Scientist: The target is a DUF4298 domain-containing protein, and the site is a mostly helical surface mixing aromatic and charged residues.

The target sequence is: MEKNTLPSLEEKYQHFSQIQAQFAETLENYQQNYQDFVQLRAFYGSDDWYESRQTPNDADAFSILSEDTLYNLFVEHSGLLEKMLDQSAKMYKSL

The starting design, a 78-residue minibinder, is: NSREERKQKLLKELQPEGMELVAELAKKVEPELIDEFLGKLKAVKDLDEFLDTFVPIMKEIQPLSFNKRYGWEVRRRQ

Modelled complex:
């Protein structure tokens, strides 16, 4: 199945084209909602964040007031940036 | 030649933009590294070398920027 036959190449095309379409859709949604990330980043560790945590019922009801929920999101986001840089470079190199 | 011409065009477009971005970002987190970073980016000879130089520089800046923004939270958690 690792031959470069027309049936094998057609199968790779069908599989990869679906992956590419799904990635484009997800990336578009990410781009359209990036401002939500910016707002969460500005909120974490702000005076409002600290003040909101002093209300015990709210601290239990909203995960964004926990110590780690938003921080972990930002760590994961930083990892995505690194992966996107690596992949972008790979794509340019393979032109 | 078409591939080589396309890569040369991309280098001429990306090199100044990459140098500008690196200067802007490094100024905010580690200004003493700017001359080193820009010197490396200016000295590249082709697109592949540019990418091999630019990506590690951005990866070096990324954790410095992250630590500057969130370093107070890390210290607070201990």
């Amino acid at each position: 199945m690792e031959k470069n036959t027309l049936p094998s190449l057609e199968e790779k095309y069908q599989h990869f084209s679906q992956i590419q379409a799904q990635f484009a859709e997800t990336l578009e949604n990410y781009q359209q909602n990036y401002q939500d990330f910016v707002q969460l980043r500005a909120f974490y560790g702000s005076d409002d964040w600290y003040e909101s945590r002093q209300t015990p019922n709210d601290a239990d009801a909203f995960s964004i007031l926990s110590e780690d929920t938003l921080y972990n999101l930002f760590v994961e986001h930083s990892g995505l940036l690194e992966k996107m840089l690596d992949q972008s470079a790979k794509m340019y190199k393979s032109l | 030649n078409s591939r080589e011409e396309r890569k040369q065009k991309l280098l001429k477009e990306l090199q100044p933009e990459g140098m500008e971005l690196v200067a802007e970002l490094a100024k905010k987190v580690e200004p003493e590294l700017i001359d080193e970073f820009l010197g490396k980016l200016k000295a590249v000879k082709d697109l592949d070398e540019f990418l091999d130089t630019f990506v590690p520089i951005m990866k070096e800046i990324q954790p410095l920027s992250f630590n500057k923004r969130y370093g107070w939270e890390v210290r607070r958690r201990q």

Colleague: Every structure and binding outcome here is a computational prediction, not a measurement. The binder meets the target through its first and third helices. Each step mutates the baseline, meaning the best design so far.

Scientist: Does p.Asp52Ile/p.Arg77Lys improve or worsen binding?

Colleague: It greatly worsens predicted binding. Binder Asp52 forms a salt bridge with target Lys93, which isoleucine cannot make, while binder Arg77 has no steady partner. Losing the bridge is a plausible cause, but the variant cannot be placed reliably.

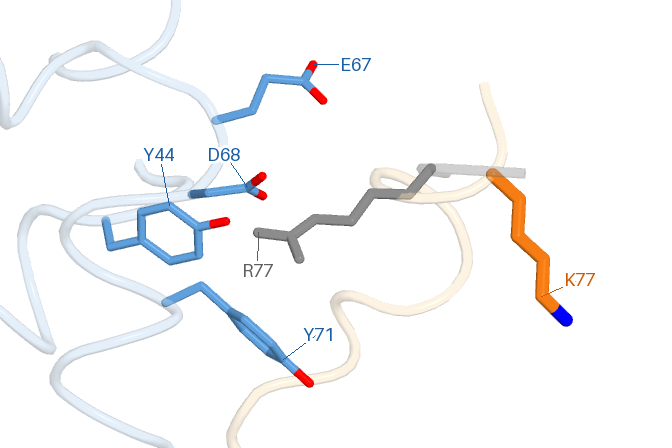
Binder p.Arg77Lys, with the old side chain gray, the new one orange, and target Tyr44, Glu67, Asp68 and Tyr71 blue. These views use one predicted model apiece and draw its polar contacts as dashes; the text follows the consensus of the predictions, so the two can differ.

Scientist: What's the verdict on p.Gln62Trp/p.Tyr70Glu?

Colleague: Unfavorable: weaker predicted binding. Binder Gln62 hydrogen-bonds to target Ser78, and binder Tyr70 rests against target Phe74. The new contacts are uncertain, but tryptophan may crowd a polar spot, and glutamate seems a poor partner for an aromatic ring.

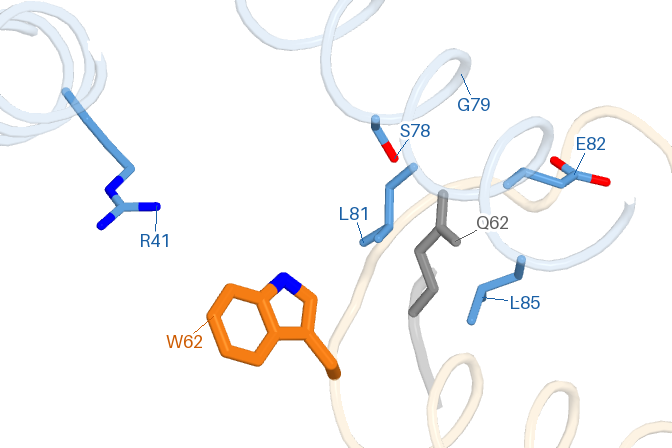
Binder p.Gln62Trp, overlaid on the earlier pose, with target Ser78, Leu81 and Glu82.

Scientist: Is p.Asp52Tyr/p.Arg76Asn expected to keep, gain or lose binding?

Colleague: Likely to lose a great deal. No dependable arrangement emerges. Binder Arg76 has no steady contact to give up, so suspicion again falls on removing the bridge to target Lys93.

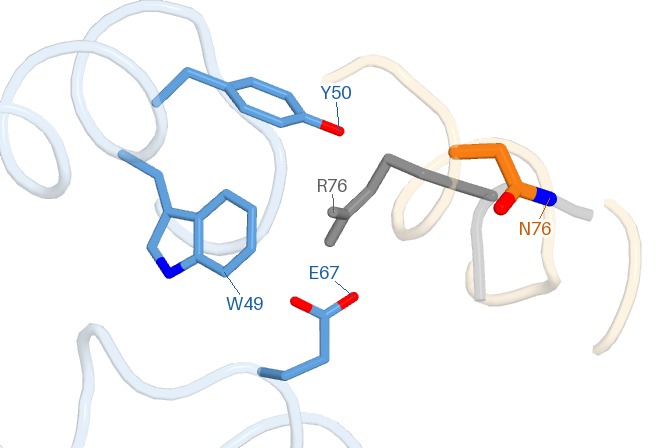
Binder p.Arg76Asn with target Trp49, Tyr50 and Glu67.

Scientist: Is p.Leu10Phe/p.Tyr70Met a better binder than the baseline?

Colleague: No, it's predicted to be poorer. Binder Leu10 and Tyr70 lie against target Tyr92 and Phe74, respectively. Both replacements are hydrophobic, so shape may matter, though the variant's placement is too uncertain to tell.

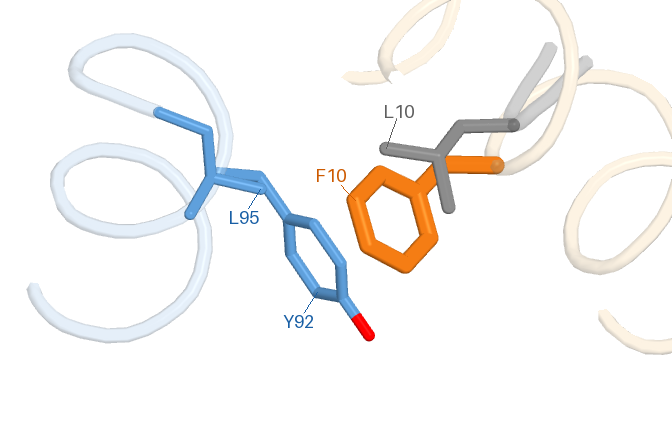
Binder p.Leu10Phe with target Tyr92 and Leu95.

Scientist: After p.Leu51Gln/p.Lys59Gly, how well does it bind?

Colleague: Far less well, in a prediction that leaves its position unresolved. Binder Leu51 nestles among target Ala89, Tyr92 and Lys93, and binder Lys59 pairs with target Asp86. Glutamine adds polarity to a greasy contact, while glycine removes the charge and may loosen the helix.

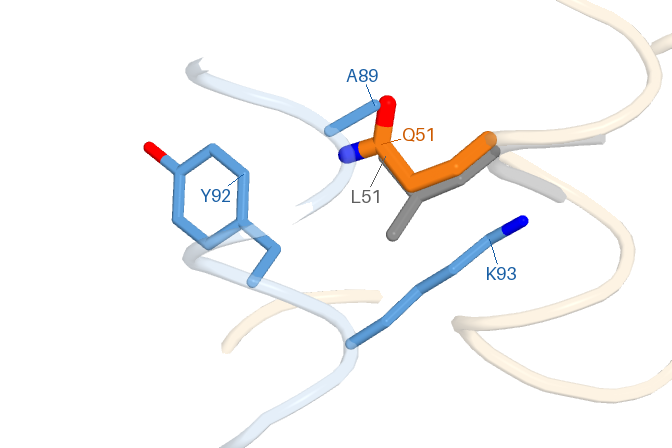
Binder p.Leu51Gln with target Ala89, Tyr92 and Lys93.

Scientist: Does p.Lys7Ala/p.Lys59Glu/p.Arg69Val help or hurt?

Colleague: It hurts predicted binding badly, leaving no trustworthy complex. Alanine cannot make binder Lys7's hydrogen bond to the target Lys93 backbone, and binder Glu59 would face the target's acidic Glu82 and Asp86. That may outweigh any relief from removing binder Arg69's charge beside target Arg41.

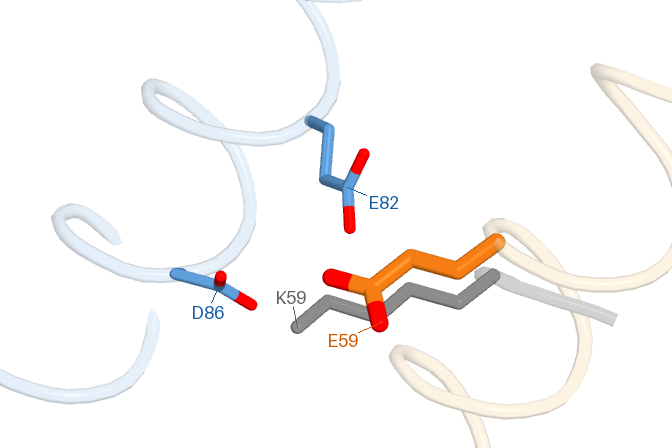
Binder p.Lys59Glu with target Glu82 and Asp86.

Scientist: What's the verdict on p.Phe66Arg/p.Tyr70Phe?

Colleague: No real predicted change, so the baseline stays. Binder residue 66 loses target Tyr71, Phe74 and Val75, and binder residue 70 switches from target Phe74 to Tyr44. New contacts elsewhere, including binder Leu64 against target Ser78, may compensate.

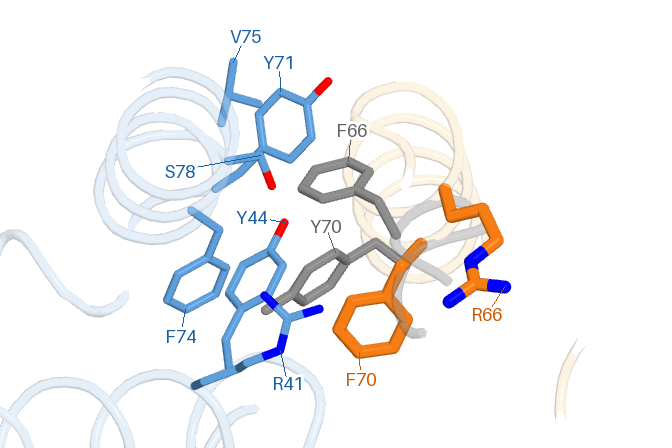
Binder p.Phe66Arg/p.Tyr70Phe with target Tyr44, Tyr71, Phe74 and Val75.

Scientist: Should p.Asp48Tyr/p.Leu51Tyr/p.Arg76Leu keep, gain or lose binding?

Colleague: It's expected to lose binding. Of these binder residues, only Leu51 is well seated, beside target Ala89, Tyr92 and Lys93. Tyrosine's hydroxyl may fit poorly there, but without a reliable structure, the other mutations remain suspects.

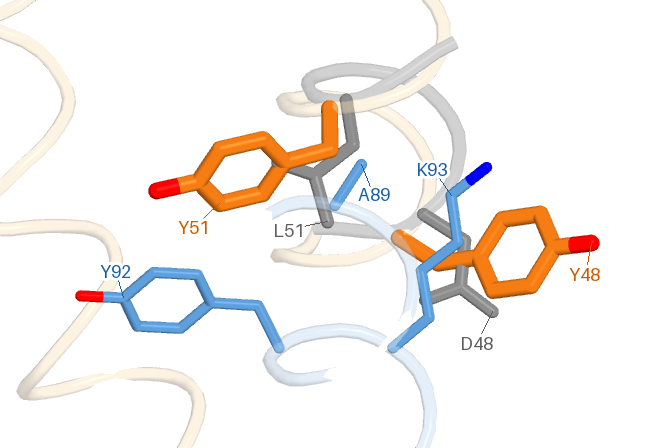
Binder p.Asp48Tyr/p.Leu51Tyr with target Ala89, Tyr92 and Lys93.

Scientist: Does p.Lys59Tyr/p.Gln62Val beat the baseline?

Colleague: No, predicted binding is far poorer. Its geometry is unclear, but tyrosine cannot form the salt bridge to target Asp86, nor valine's side chain the hydrogen bonds to target Ser78. Either loss could matter.

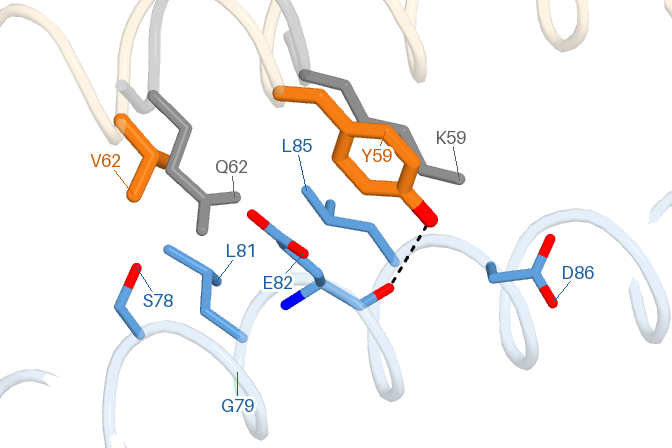
Binder p.Lys59Tyr/p.Gln62Val with target Ser78, Glu82 and Asp86.

Scientist: How well does it bind after p.Val55Arg/p.Gln62Phe/p.Phe66Trp?

Colleague: Less well, by prediction, and with no settled placement. All three side chains grow, so crowding is possible. Binder Val55 only grazes target Leu85, Asp86 and Ala89, but binder Gln62 hydrogen-bonds to target Ser78, and binder Phe66 already sits against the target's aromatic patch.

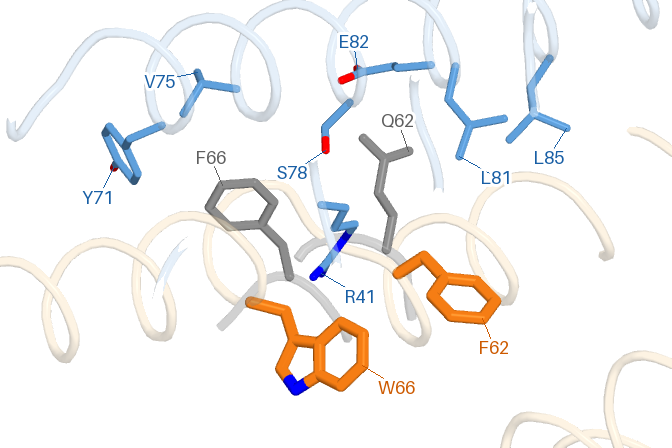
Binder p.Gln62Phe/p.Phe66Trp with target Tyr71, Val75, Ser78 and Leu81.

Scientist: Does p.Leu14Phe/p.Glu73Ala improve or worsen binding?

Colleague: It greatly improves predicted binding and becomes the baseline. Binder Phe14 keeps leucine's contact with target Tyr92. Binder Glu73 only brushes target Tyr50, whereas alanine tucks against target Tyr44 and Tyr71. Binder Trp72 now meets target Trp49, and binder Arg76 forms a salt bridge with target Glu67. A small, uncharged residue may let the helix settle closer, though neither mutation is tested alone.

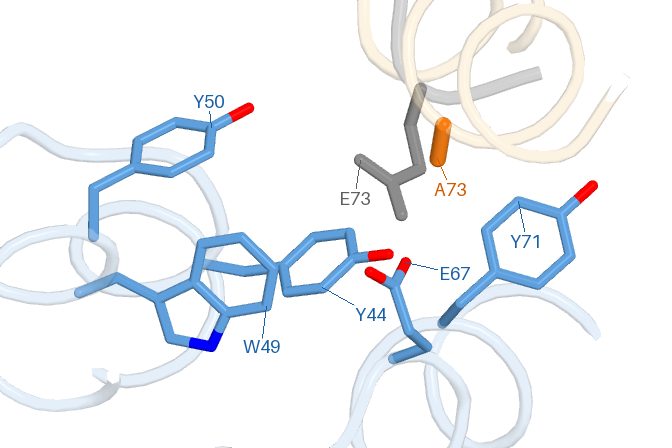
Binder p.Glu73Ala with target Tyr44, Trp49, Tyr50 and Tyr71.

Scientist: What's the verdict on p.Asp48Lys/p.Leu51Phe/p.Phe54Ile?

Colleague: Indifferent: predicted binding is similar, and the baseline stays. Binder Lys48 still touches target Lys93, and binder Phe51 keeps leucine's partners, suggesting room for a nonpolar ring. Binder residue 54 gives up only a glancing contact with target Leu85.

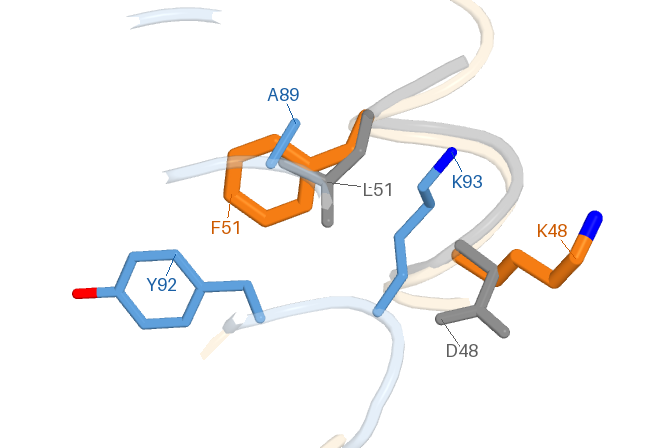
Binder p.Asp48Lys/p.Leu51Phe with target Ala89, Tyr92 and Lys93.

Scientist: Is p.Phe14Trp/p.Leu47Val/p.Arg76Phe expected to keep, gain or lose binding?

Colleague: Likely to lose heavily. Binder Phe76 lies against target Trp49 and Glu67 but cannot keep the salt bridge. Binder Trp14 still meets target Tyr92, while binder residue 47 loses its faint touch there. Binder Arg3, Lys7 and Asp48 also lose contacts with target Lys93, so both ends of the interface may suffer.

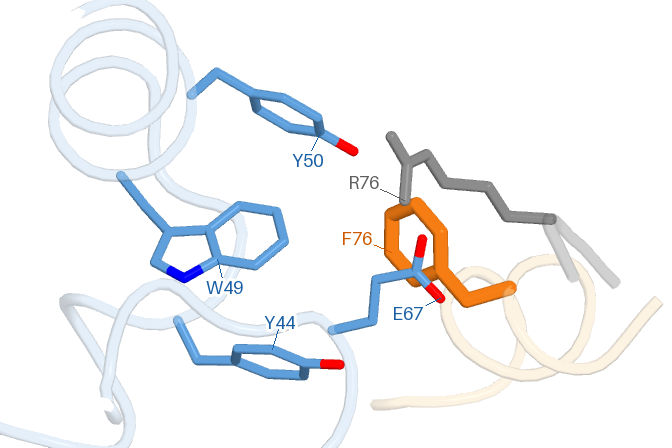
Binder p.Arg76Phe, with the old binder overlaid on the new pose, beside target Trp49 and Glu67.

Scientist: Is p.Ser65Asp/p.Tyr70Phe better than the baseline?

Colleague: Yes, it's predicted to bind better, and both mutations carry forward. Binder residue 65 has no steady contact before or after. Binder Phe70, lacking tyrosine's hydroxyl, keeps target Arg41, Tyr44 and Phe74 but drops Tyr71. Binder Gln62 trades a hydrogen bond to target Ser78 for packing. These contacts don't clearly explain the gain.

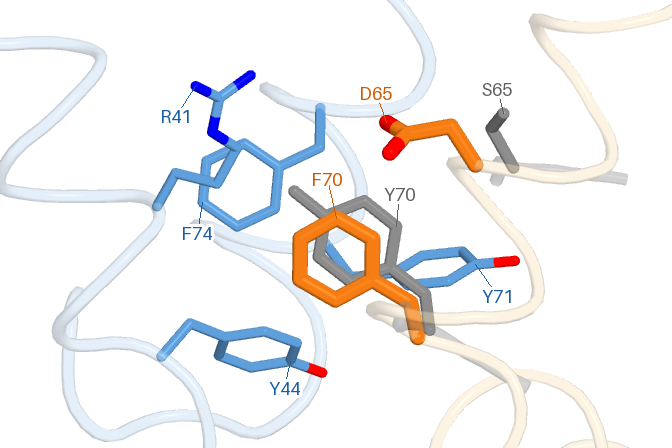
Binder p.Ser65Asp/p.Tyr70Phe with target Arg41, Tyr44, Tyr71 and Phe74.

Scientist: After p.Gln62Asn/p.Val74Ile/p.Arg77His, how well does it bind?

Colleague: Much less well, according to the prediction. The shorter binder Asn62 hardly reaches target Ser78 and Leu81. Binder residues 74 and 77 both leave target Tyr71, and histidine loses arginine's salt bridge to target Asp68 and hydrogen bond to the target Glu67 backbone. This stretch of helix seems less well seated.

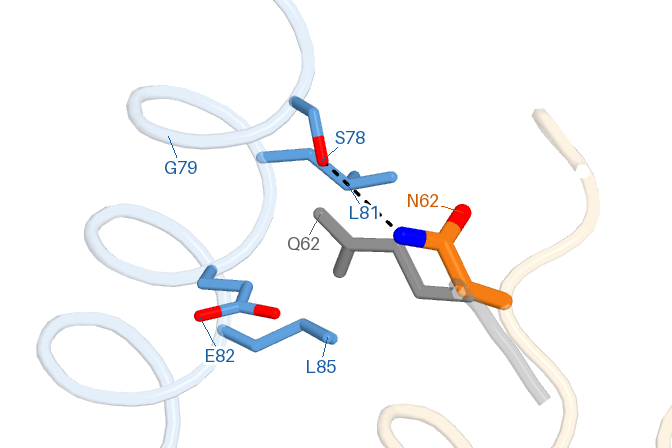
Binder p.Gln62Asn with target Ser78, Leu81 and Glu82.

Scientist: Does p.Gln62Asn/p.Pro63Arg/p.Arg77His improve or worsen binding?

Colleague: It improves predicted binding and becomes the baseline. Binder Arg63 forms a salt bridge with target Glu82, where proline has no steady contact. Binder Asn62 hydrogen-bonds to target Ser78 and Glu82, while binder His77 hydrogen-bonds to target Asp68 and stays against target Tyr71.

The previous step shares two of these mutations, so the difference lies in adding Arg63 to the binder, keeping its Val74, or both. Replacing proline may also steady the helix.

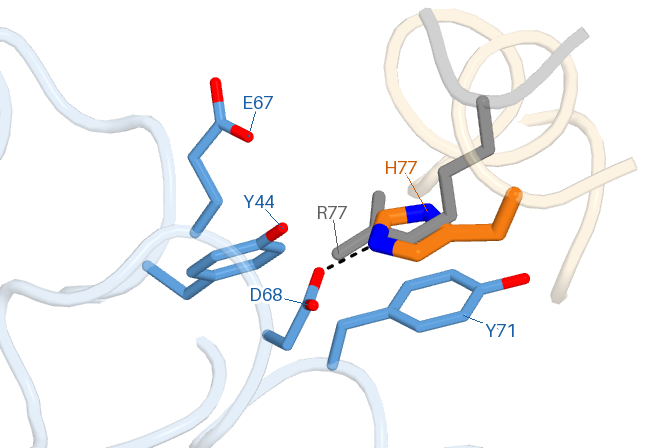
Binder p.Arg77His with target Glu67, Asp68 and Tyr71.

Scientist: What's the verdict on p.Val55Leu/p.Met58Val?

Colleague: Unfavorable: weaker predicted binding. Binder Leu55 keeps target Leu85 and adds Ala89, but binder Val58 scarcely reaches target Leu85, which the longer methionine covers. Binder Asn62 and Arg63 also lose their bonds to target Glu82, suggesting that the repacking disturbs nearby polar contacts.

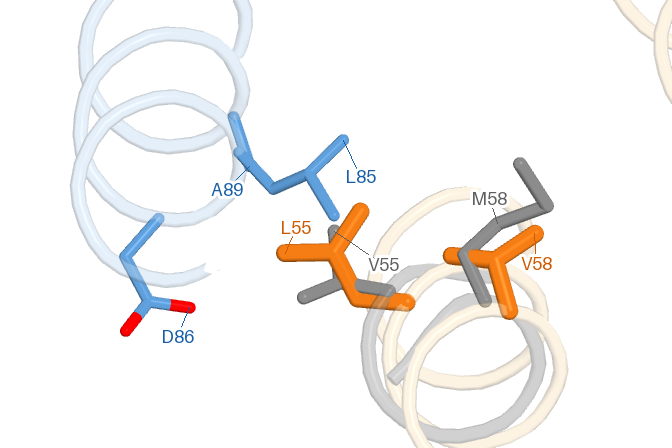
Binder p.Val55Leu/p.Met58Val with target Leu85, Asp86 and Ala89.

Scientist: Which design is best overall?

Colleague: The one carrying p.Leu14Phe/p.Gln62Asn/p.Pro63Arg/p.Ser65Asp/p.Tyr70Phe/p.Glu73Ala/p.Arg77His. It's predicted to bind far better than the start, with a confidently modelled interface.

Its sequence is: NSREERKQKLLKEFQPEGMELVAELAKKVEPELIDEFLGKLKAVKDLDEFLDTFVPIMKEINRLDFNKRFGWAVRRHQ

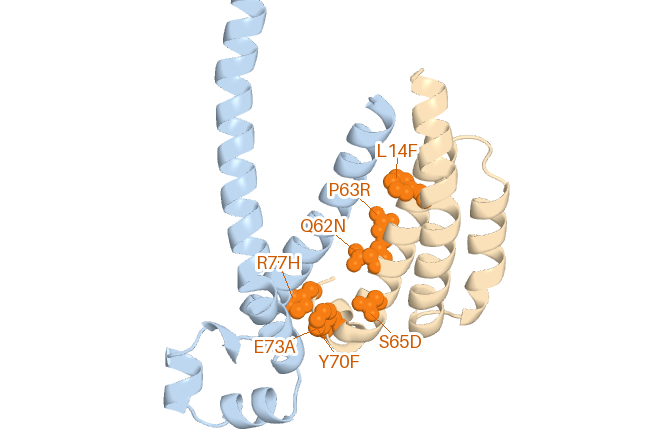
The final complex, with the target pale blue, the binder pale orange, and side chains that differ from the start as orange spheres.

Scientist: So what does this target want from a binder?

Colleague: Around target Tyr92, the predictions favor nonpolar side chains at binder positions 10, 14 and 51, with binder Val55 and Met58 covering target Leu85. They favor complementary charges: binder Asp52, Lys59, Arg63 and Arg76 opposite target Lys93, Asp86, Glu82 and Glu67, respectively. Binder positions 62 and 77 suit hydrogen-bonding partners for target Ser78 and Asp68. Against the target's aromatic patch of Tyr44, Trp49, Tyr71 and Phe74, the favored binder sets rings at 66, 70 and 72 beside small Ala73 and Val74.

The predictions argue against removing those salt bridges, putting an acid at binder position 59, making 62 hydrophobic or 51 polar, and shortening 58. Since the mutations always come in groups, each of these preferences remains an inference.